# Nanobody edits against ribosomal protein eL20

Target, large ribosomal subunit protein eL20 from an unclassified Candidatus Bathyarchaeota archaeon: MESSGSPSPRGGELSEVKLYRIKGEIRKPQLLEPMRFEKEIPATRLRDALEKIYCDLGSRHRAKRFQIKILEVEEIERGENL

Starting nanobody (VHH): QVQLQESGGGLVQTGGSLRLSCKASGRPFLVLNDAWSRQAPGKQREFVASINPVGTDIYYSGSVKGRFTVSRDNAKETVYLQMNDLKPEDSAVYYCAAEVLERSSGKYTLREYWGRGTQVTVSS

The predicted pose of the binder on its target:
Amino acid sequence: MESSGSPSPRGGELSEVKLYRIKGEIRKPQLLEPMRFEKEIPATRLRDALEKIYCDLGSRHRAKRFQIKILEVEEIERGENL
Amino acid sequence: QVQLQESGGGLVQTGGSLRLSCKASGRPFLVLNDAWSRQAPGKQREFVASINPVGTDIYYSGSVKGRFTVSRDNAKETVYLQMNDLKPEDSAVYYCAAEVLERSSGKYTLREYWGRGTQVTVSS
């Protein structure tokens, strides 16, 4: 649970939450066509957004990391309601 | 541009070992995955092994599991494939590949880079 009411972690290193639009495909030998996905993931860093989507797709679709192809990531800047 | 260069292939007897290296150079942006594939004459290229950047997600094809080990040395920008207990059916051209996200104007797109391949020949 990520709450905006929590105090900032260690002072001076507050990062703005961004929205990442991640598009890709799950490619398995059993699929006739790749399964497309598009998700918007809030995170402070791209690496964190990628890890979230790998974990989500791995659990939802039993997809291994090499079967998940991240085709495009768009960084959507948004202001926080502070 | 990213360039990948394989080395370490050659001729080896059945039961022998080889260690392949894949050295990356150039300007990689964000590496998502490194992989080894192989292609024997008259066959489709097949997956061999993959490894993520920190080395925590490693996968092997069933045909090589227990005999091959993928690893990486990030300081040298090199991925390795240690091949033990080699069999004639392991003879193939081995390719390394990297999946990289490249950024332009706030957008990242996937690029795949492949090496030229290195021949591994296992004799009886």

The site combines a helical face of the target, including Leu46, Leu50, Arg65 and Phe66, with a strand running from Lys69 to Glu75. In the starting design, the binder's CDR3 pairs with that strand through backbone hydrogen bonds, CDR1 rests against Leu46 and Ile70, and CDR2 and framework Phe47 meet the stretch from Lys64 to Phe66. Numbering is sequential along each chain and follows no antibody scheme.

All structures and binding changes are computational predictions, unconfirmed by measurement. Each round edits the incumbent, the best design so far, and is compared with it.

## Round 1: L110F

Binder Leu110, in CDR3, lies against target Leu71 and shares a backbone hydrogen bond with it. If L110F were made, predicted binding would be essentially untouched, so the incumbent stands. Phe110 keeps both interactions and also reaches target Ile70, suggesting room for a ring but little reward for it.

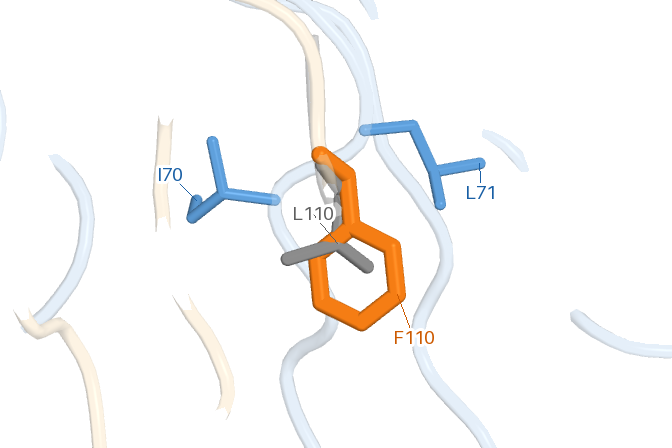
L110F with target Ile70 and Leu71; in all close-ups the old side chain is gray, the new one orange and target residues blue. Here and below, any dashes link polar atoms that lie close in one sampled model; the text counts only contacts that most of the models share.

## Round 2: L110I

The same leucine, paired with target Leu71, becomes its isomer. Binding-wise, the L110I variant is predicted to be severely impaired, and it is discarded. No reliable binding pose emerges. Since phenylalanine fits, size is an unlikely cause; isoleucine's branch at the beta carbon may crowd the paired backbones.

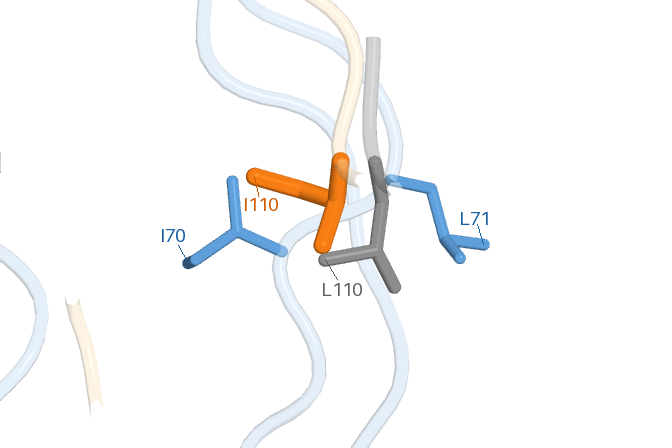
L110I with target Ile70 and Leu71.

## Round 3: L32V

Binder Leu32, in CDR1, contacts target Ile70. Taken alone, L32V may well give weaker predicted binding than the incumbent, and leucine stays. Val32 makes a backbone hydrogen bond to target Arg65 but loses Ile70, probably because it is too short. Binder Asp57 also comes near the like-charged target Glu51.

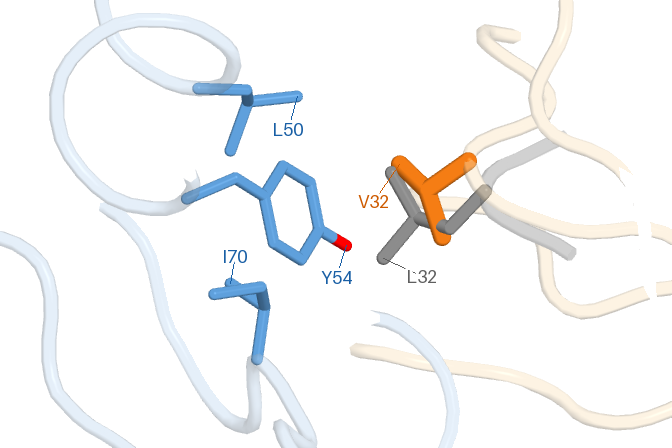
L32V with target Leu50, Tyr54 and Ile70.

## Round 4: L101F

Binder Leu101, in CDR3, sits against target Leu50 and Ile70, where helix and strand meet. Under L101F, predicted binding is far worse, and the edit is dropped. The complex cannot be modelled with confidence, so no new contacts can be assigned. A rigid ring may fit poorly where leucine settles.

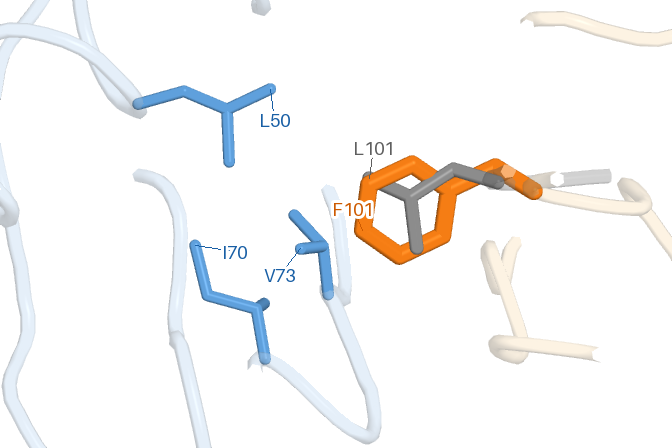
L101F with target Leu50, Ile70 and Val73.

## Round 5: L30F

Binder Leu30, in CDR1, touches target Leu46. The prediction marks L30F as probably a better binder, and it becomes the incumbent. Phe30 retains Leu46 and extends to target Arg47 and Leu50. The broader ring plausibly covers more of the helix's nonpolar surface, including the aliphatic stem of the arginine.

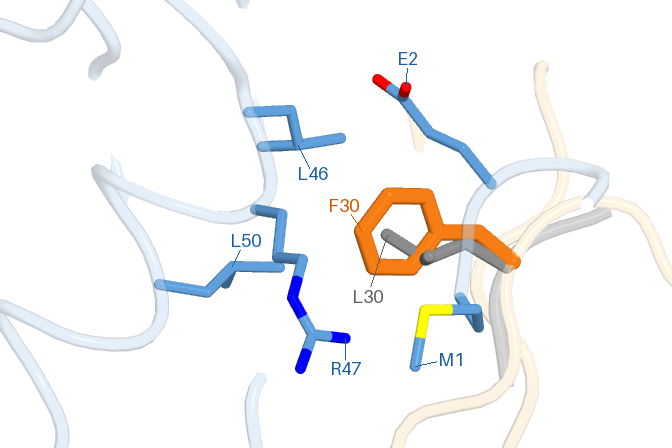
L30F with target Met1, Glu2, Leu46, Arg47 and Leu50.

## Round 6: K107L

Binder Lys107, in CDR3, lies against target Glu72 and Glu74 and forms a salt bridge with Glu72. If K107L were made, predicted binding would barely move, so lysine is retained. Leu107 touches both glutamates without the bridge, while binder Arg103 and Gly106 pick up polar contacts with target Glu75. Either these compensate or the original bridge contributes little.

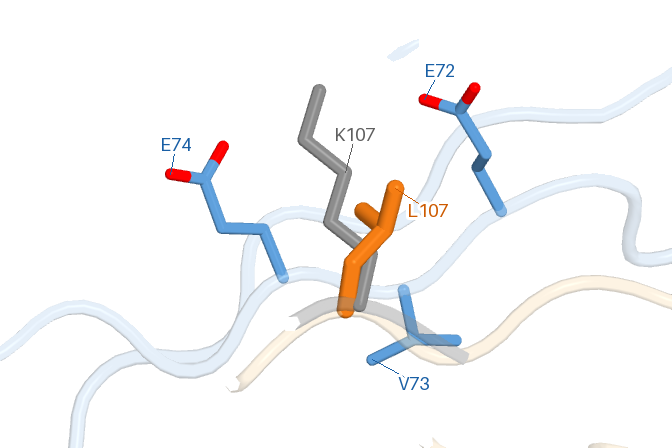
K107L with target Glu72, Val73 and Glu74.

## Round 7: V54E

Binder Val54, in CDR2, has no persistent contact with the target. Binding-wise, the V54E variant is predicted to be about unchanged, and it is not adopted. Glu54 only grazes target Arg47 and Arg65. Opposite charges nearby apparently offer little when no stable salt bridge forms.

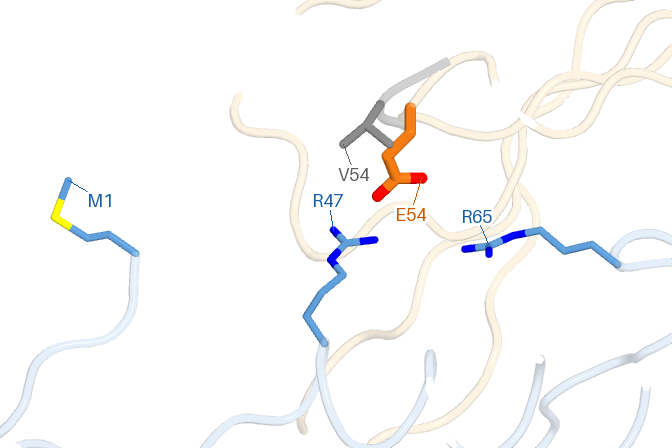
V54E with target Met1, Arg47 and Arg65.

## Round 8: V31T/N33S

In CDR1, binder Val31 has no lasting target contact, and Asn33 brushes target Arg65 and Phe66. Taken together, V31T/N33S may well bind less tightly in the model, and the pair is set aside. Thr31 just reaches target Arg47, while Ser33 holds no regular contact. Such small differences do not explain the loss, and neither edit can be singled out.

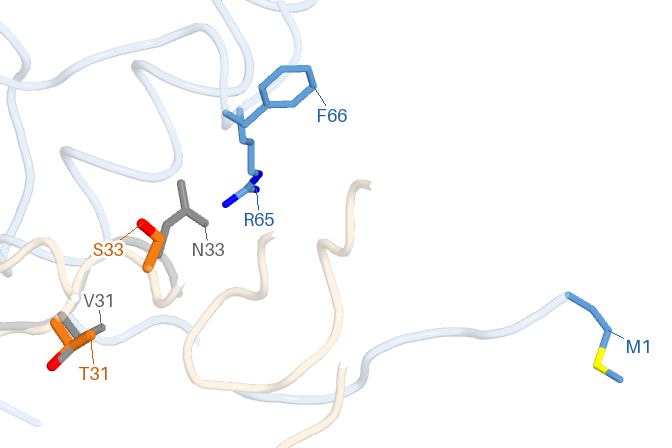
V31T/N33S with target Met1, Arg65 and Phe66.

## Round 9: D57E/L110I

Binder Asp57, in CDR2, forms a salt bridge with target Arg65 and lies close to Glu51; binder Leu110 pairs with target Leu71. Under D57E/L110I, computed binding is much worse, and both edits are rejected. No dependable pose is found. L110I alone did the same in round 2 and could account for this, leaving the effect of Glu57 unknown.

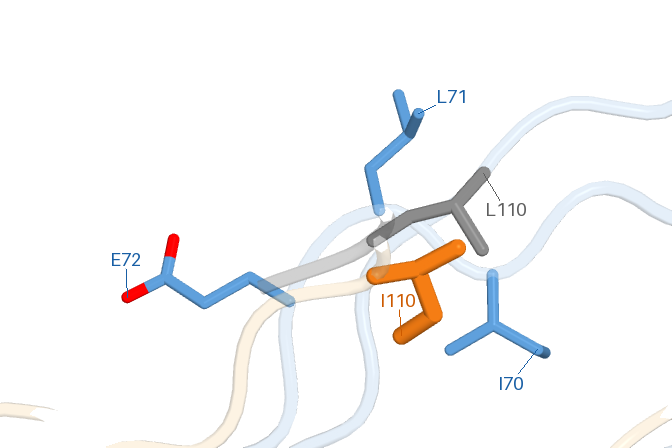
The L110I edit with target Ile70, Leu71 and Glu72.

## Round 10: N52Q

Binder Asn52, in CDR2, rests on target Arg65. The model labels N52Q a probably neutral change, and the incumbent remains. Gln52 still meets Arg65. Binder Val54 gains contacts with target Glu51, Tyr54 and Arg65, but binder Leu32 loses a backbone hydrogen bond to Arg65, and Tyr59 leaves target Lys64. The longer amide seems to trade some contacts for others.

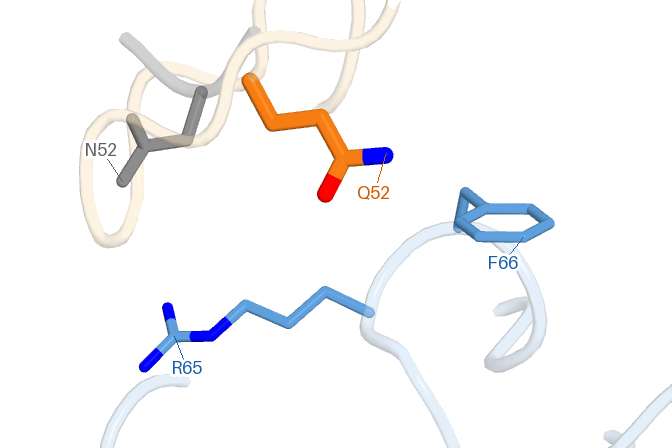
N52Q with target Arg65 and Phe66.

## Round 11: E99W

Binder Glu99, in CDR3, forms a salt bridge with target Lys69. If E99W were made, predicted binding would be badly compromised, so glutamate stays. Trp99 finds no stable partner on the target, although binder Leu110 now touches Lys69. Loss of the charge pair is a likely cause, perhaps compounded by the indole's bulk.

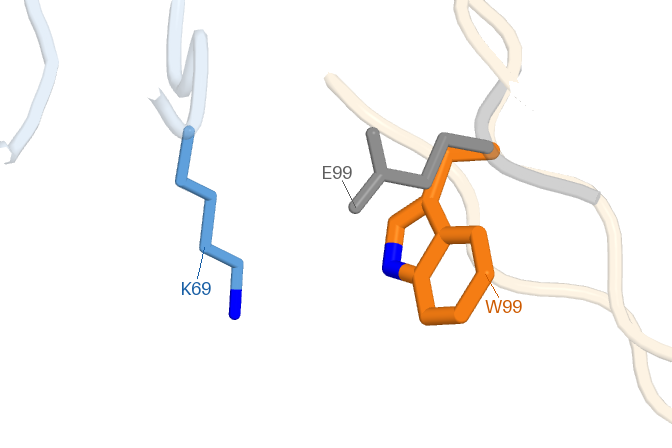
E99W with target Lys69.

## Round 12: L110I

Binder Leu110, still paired with target Leu71, is replaced by isoleucine alone, now in the Phe30 background. Binding-wise, this variant is predicted to be heavily impaired, and it is not kept. Again no trustworthy pose results, consistent with a local intolerance of beta branching that Phe30 cannot offset.

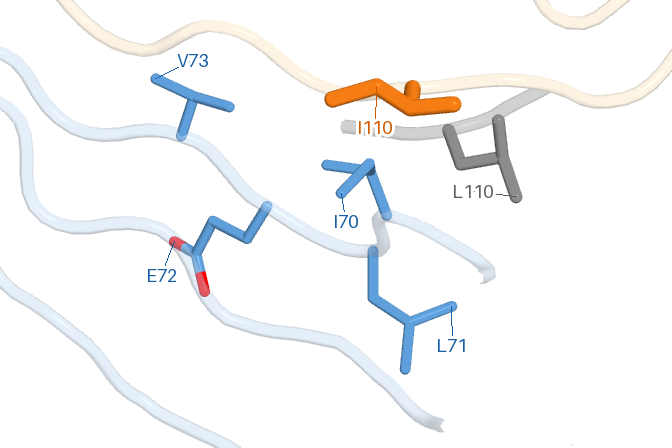
L110I with target Ile70, Leu71, Glu72 and Val73.

## Round 13: P53A

Binder Pro53, in CDR2, makes glancing contact with target Arg47 and Arg65. On its own, P53A may well weaken modelled binding, and proline is retained. Ala53 has no consistent target contact. The lost interactions are faint, so proline's main role may be to restrain the loop's backbone.

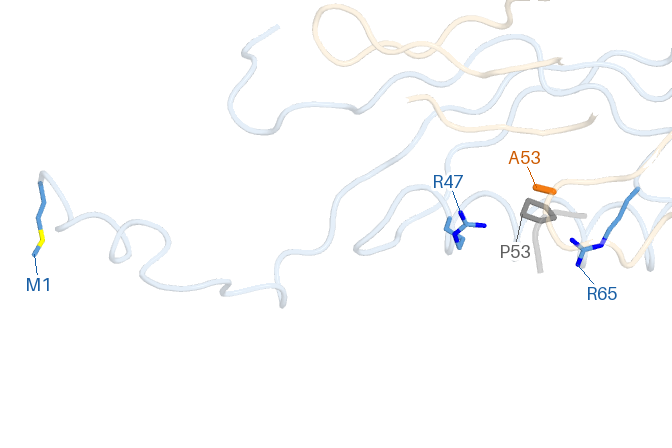
P53A with target Met1, Arg47 and Arg65.

## Round 14: G106N

Binder Gly106, in CDR3, holds no steady target contact in the incumbent. Under G106N, predicted binding is better, and the edit joins Phe30 in the new incumbent. Asn106 hydrogen bonds to target Glu74 and to the backbone of Glu75, with which its own backbone also pairs. Binder Arg103 gains a salt bridge to Glu75. The amide probably secures this end of the strand pairing, outweighing a lost hydrogen bond between binder Leu32 and target Arg65.

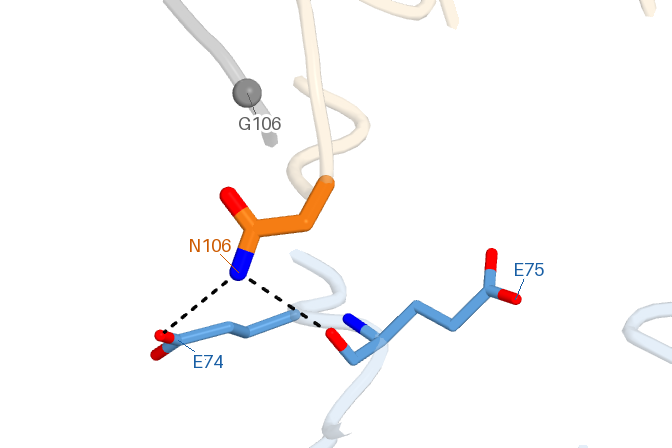
G106N with target Glu74 and Glu75.

## Round 15: Y108F/T109V

In CDR3, binder Tyr108 contacts target Leu46 and Val73 and pairs with the Val73 backbone, while Thr109 skims target Leu71. The Y108F/T109V variant is predicted to be a worse binder and is not carried forward. Phe108 keeps Leu46 and the backbone bond but no longer packs against Val73; Val109 still skims Leu71. Binder Arg103 and Asn106 lose their bonds to target Glu75. The loop may have shifted, though this round cannot say which edit is responsible.

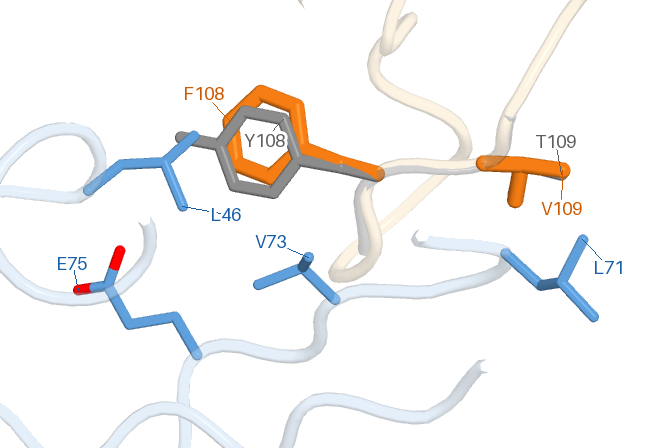
Y108F/T109V with target Leu46, Leu71, Val73 and Glu75.

## Round 16: F30Y

Binder Phe30 spans target Leu46, Arg47 and Leu50. If F30Y were made, predicted binding would be compromised, so phenylalanine stays. Tyr30 holds Arg47 and Leu50 but loses Leu46. The hydroxyl may displace the ring from a patch that prefers plain hydrocarbon.

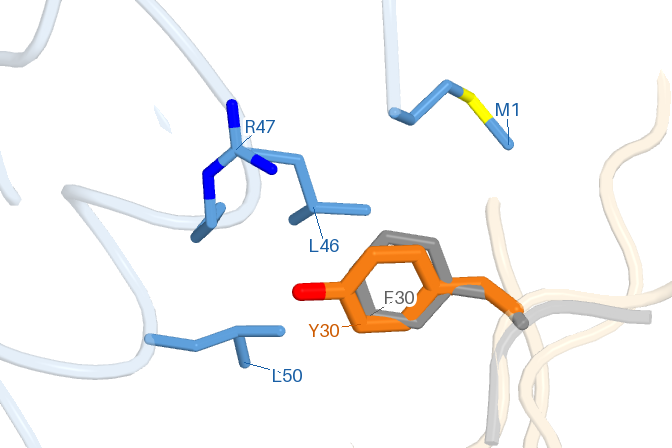
F30Y with target Met1, Leu46, Arg47 and Leu50.

## Round 17: Y59N/L101V

Binder Tyr59, in CDR2, lies on target Lys64 and Phe66, and binder Leu101 touches target Ile70. Binding-wise, Y59N/L101V is predicted to be greatly impaired, and it is discarded. The model settles on no credible pose. Both edits shrink side chains that cover nonpolar surface, and either or both could be the cause.

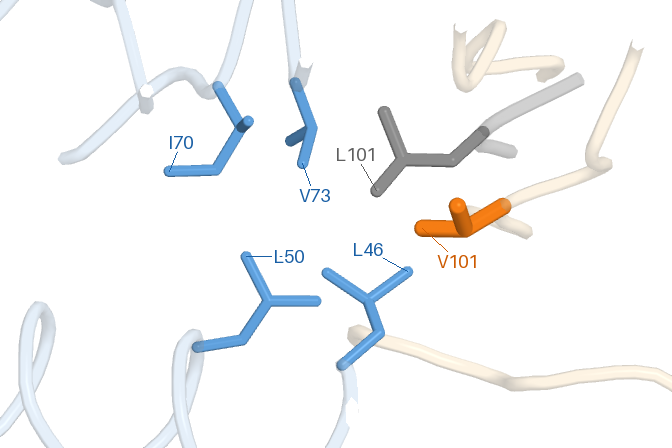
The L101V edit with target Leu46, Leu50, Ile70 and Val73.

## Round 18: Y108F

Binder Tyr108, against target Leu46 and Val73, loses its hydroxyl while Thr109 stays in place. Taken alone, Y108F is expected to bind about as tightly as the incumbent, which is retained. Phe108 preserves both contacts and the backbone bond to Val73. The hydroxyl thus appears dispensable, which points to T109V, alone or in combination, for the loss in round 15.

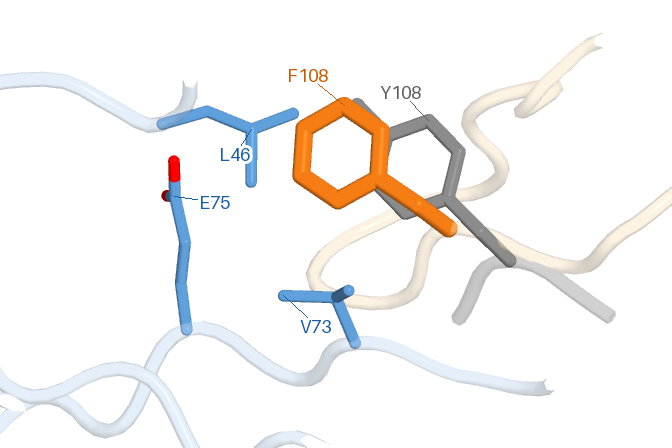
Y108F with target Leu46, Val73 and Glu75.

## Round 19: N52I/G55V

In CDR2, binder Asn52 now only brushes target Arg65, and Gly55 has no sustained contact. Under N52I/G55V, predicted binding is better, and both edits enter the incumbent. Ile52 and Val55 each pack against target Tyr54 and Arg65, and Val55 also meets Glu51. Binder Leu32 and Val54 gain target Leu50, with Val54 reaching Glu51 too. The added hydrocarbon probably covers the tyrosine ring and the stems of the charged residues, though the credit cannot be divided between the edits.

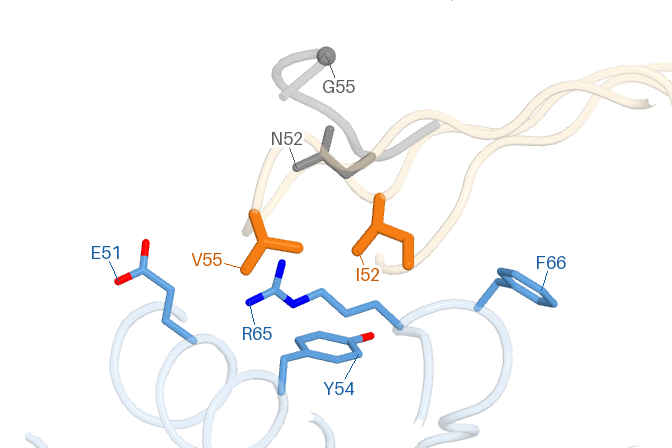
N52I/G55V with target Glu51, Tyr54, Arg65 and Phe66.

## The resulting design

The best design carries L30F/N52I/G55V/G106N. Its interface is modelled with confidence, and its predicted binding is far better than that of the starting nanobody.

Final sequence: QVQLQESGGGLVQTGGSLRLSCKASGRPFFVLNDAWSRQAPGKQREFVASIIPVVTDIYYSGSVKGRFTVSRDNAKETVYLQMNDLKPEDSAVYYCAAEVLERSSNKYTLREYWGRGTQVTVSS

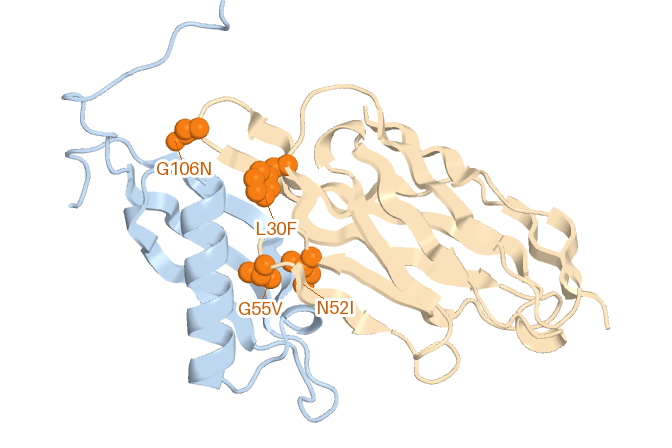
The final complex, with the target pale blue, the binder pale orange and side chains that differ from the start as orange spheres.

## What the target wants from a binder

On the helical face, the predictions favor well-fitted nonpolar side chains. Binder position 30 does best with phenylalanine over target Leu46, Arg47 and Leu50, and position 32 with a leucine long enough to reach Ile70. Ile52 and Val55 are favored as a pair against target Tyr54 and Arg65, with Pro53 retained. Binder Asp57 and Tyr59 engage target Arg65 and Phe66, although neither was tested alone.

Along the strand, the predictions favor backbone pairing from binder positions 110, 108 and 106 to target Leu71, Val73 and Glu75. Position 110 accepts leucine or phenylalanine, 108 accepts tyrosine or phenylalanine, and 106 benefits from asparagine's hydrogen bonds. Glutamate is preferred at binder position 99, opposite target Lys69, whereas the charge of Lys107 appears optional.

The predictions weigh most heavily against isoleucine at 110, phenylalanine at 101, tryptophan at 99 and shrinking Tyr59 and Leu101 together. They also disfavor tyrosine at 30, valine at 32, alanine at 53, and the pairs V31T/N33S and Y108F/T109V. Shape appears to matter as much as hydrophobicity: the same leucine-to-phenylalanine edit is predicted to help at 30, change little at 110 and do great harm at 101.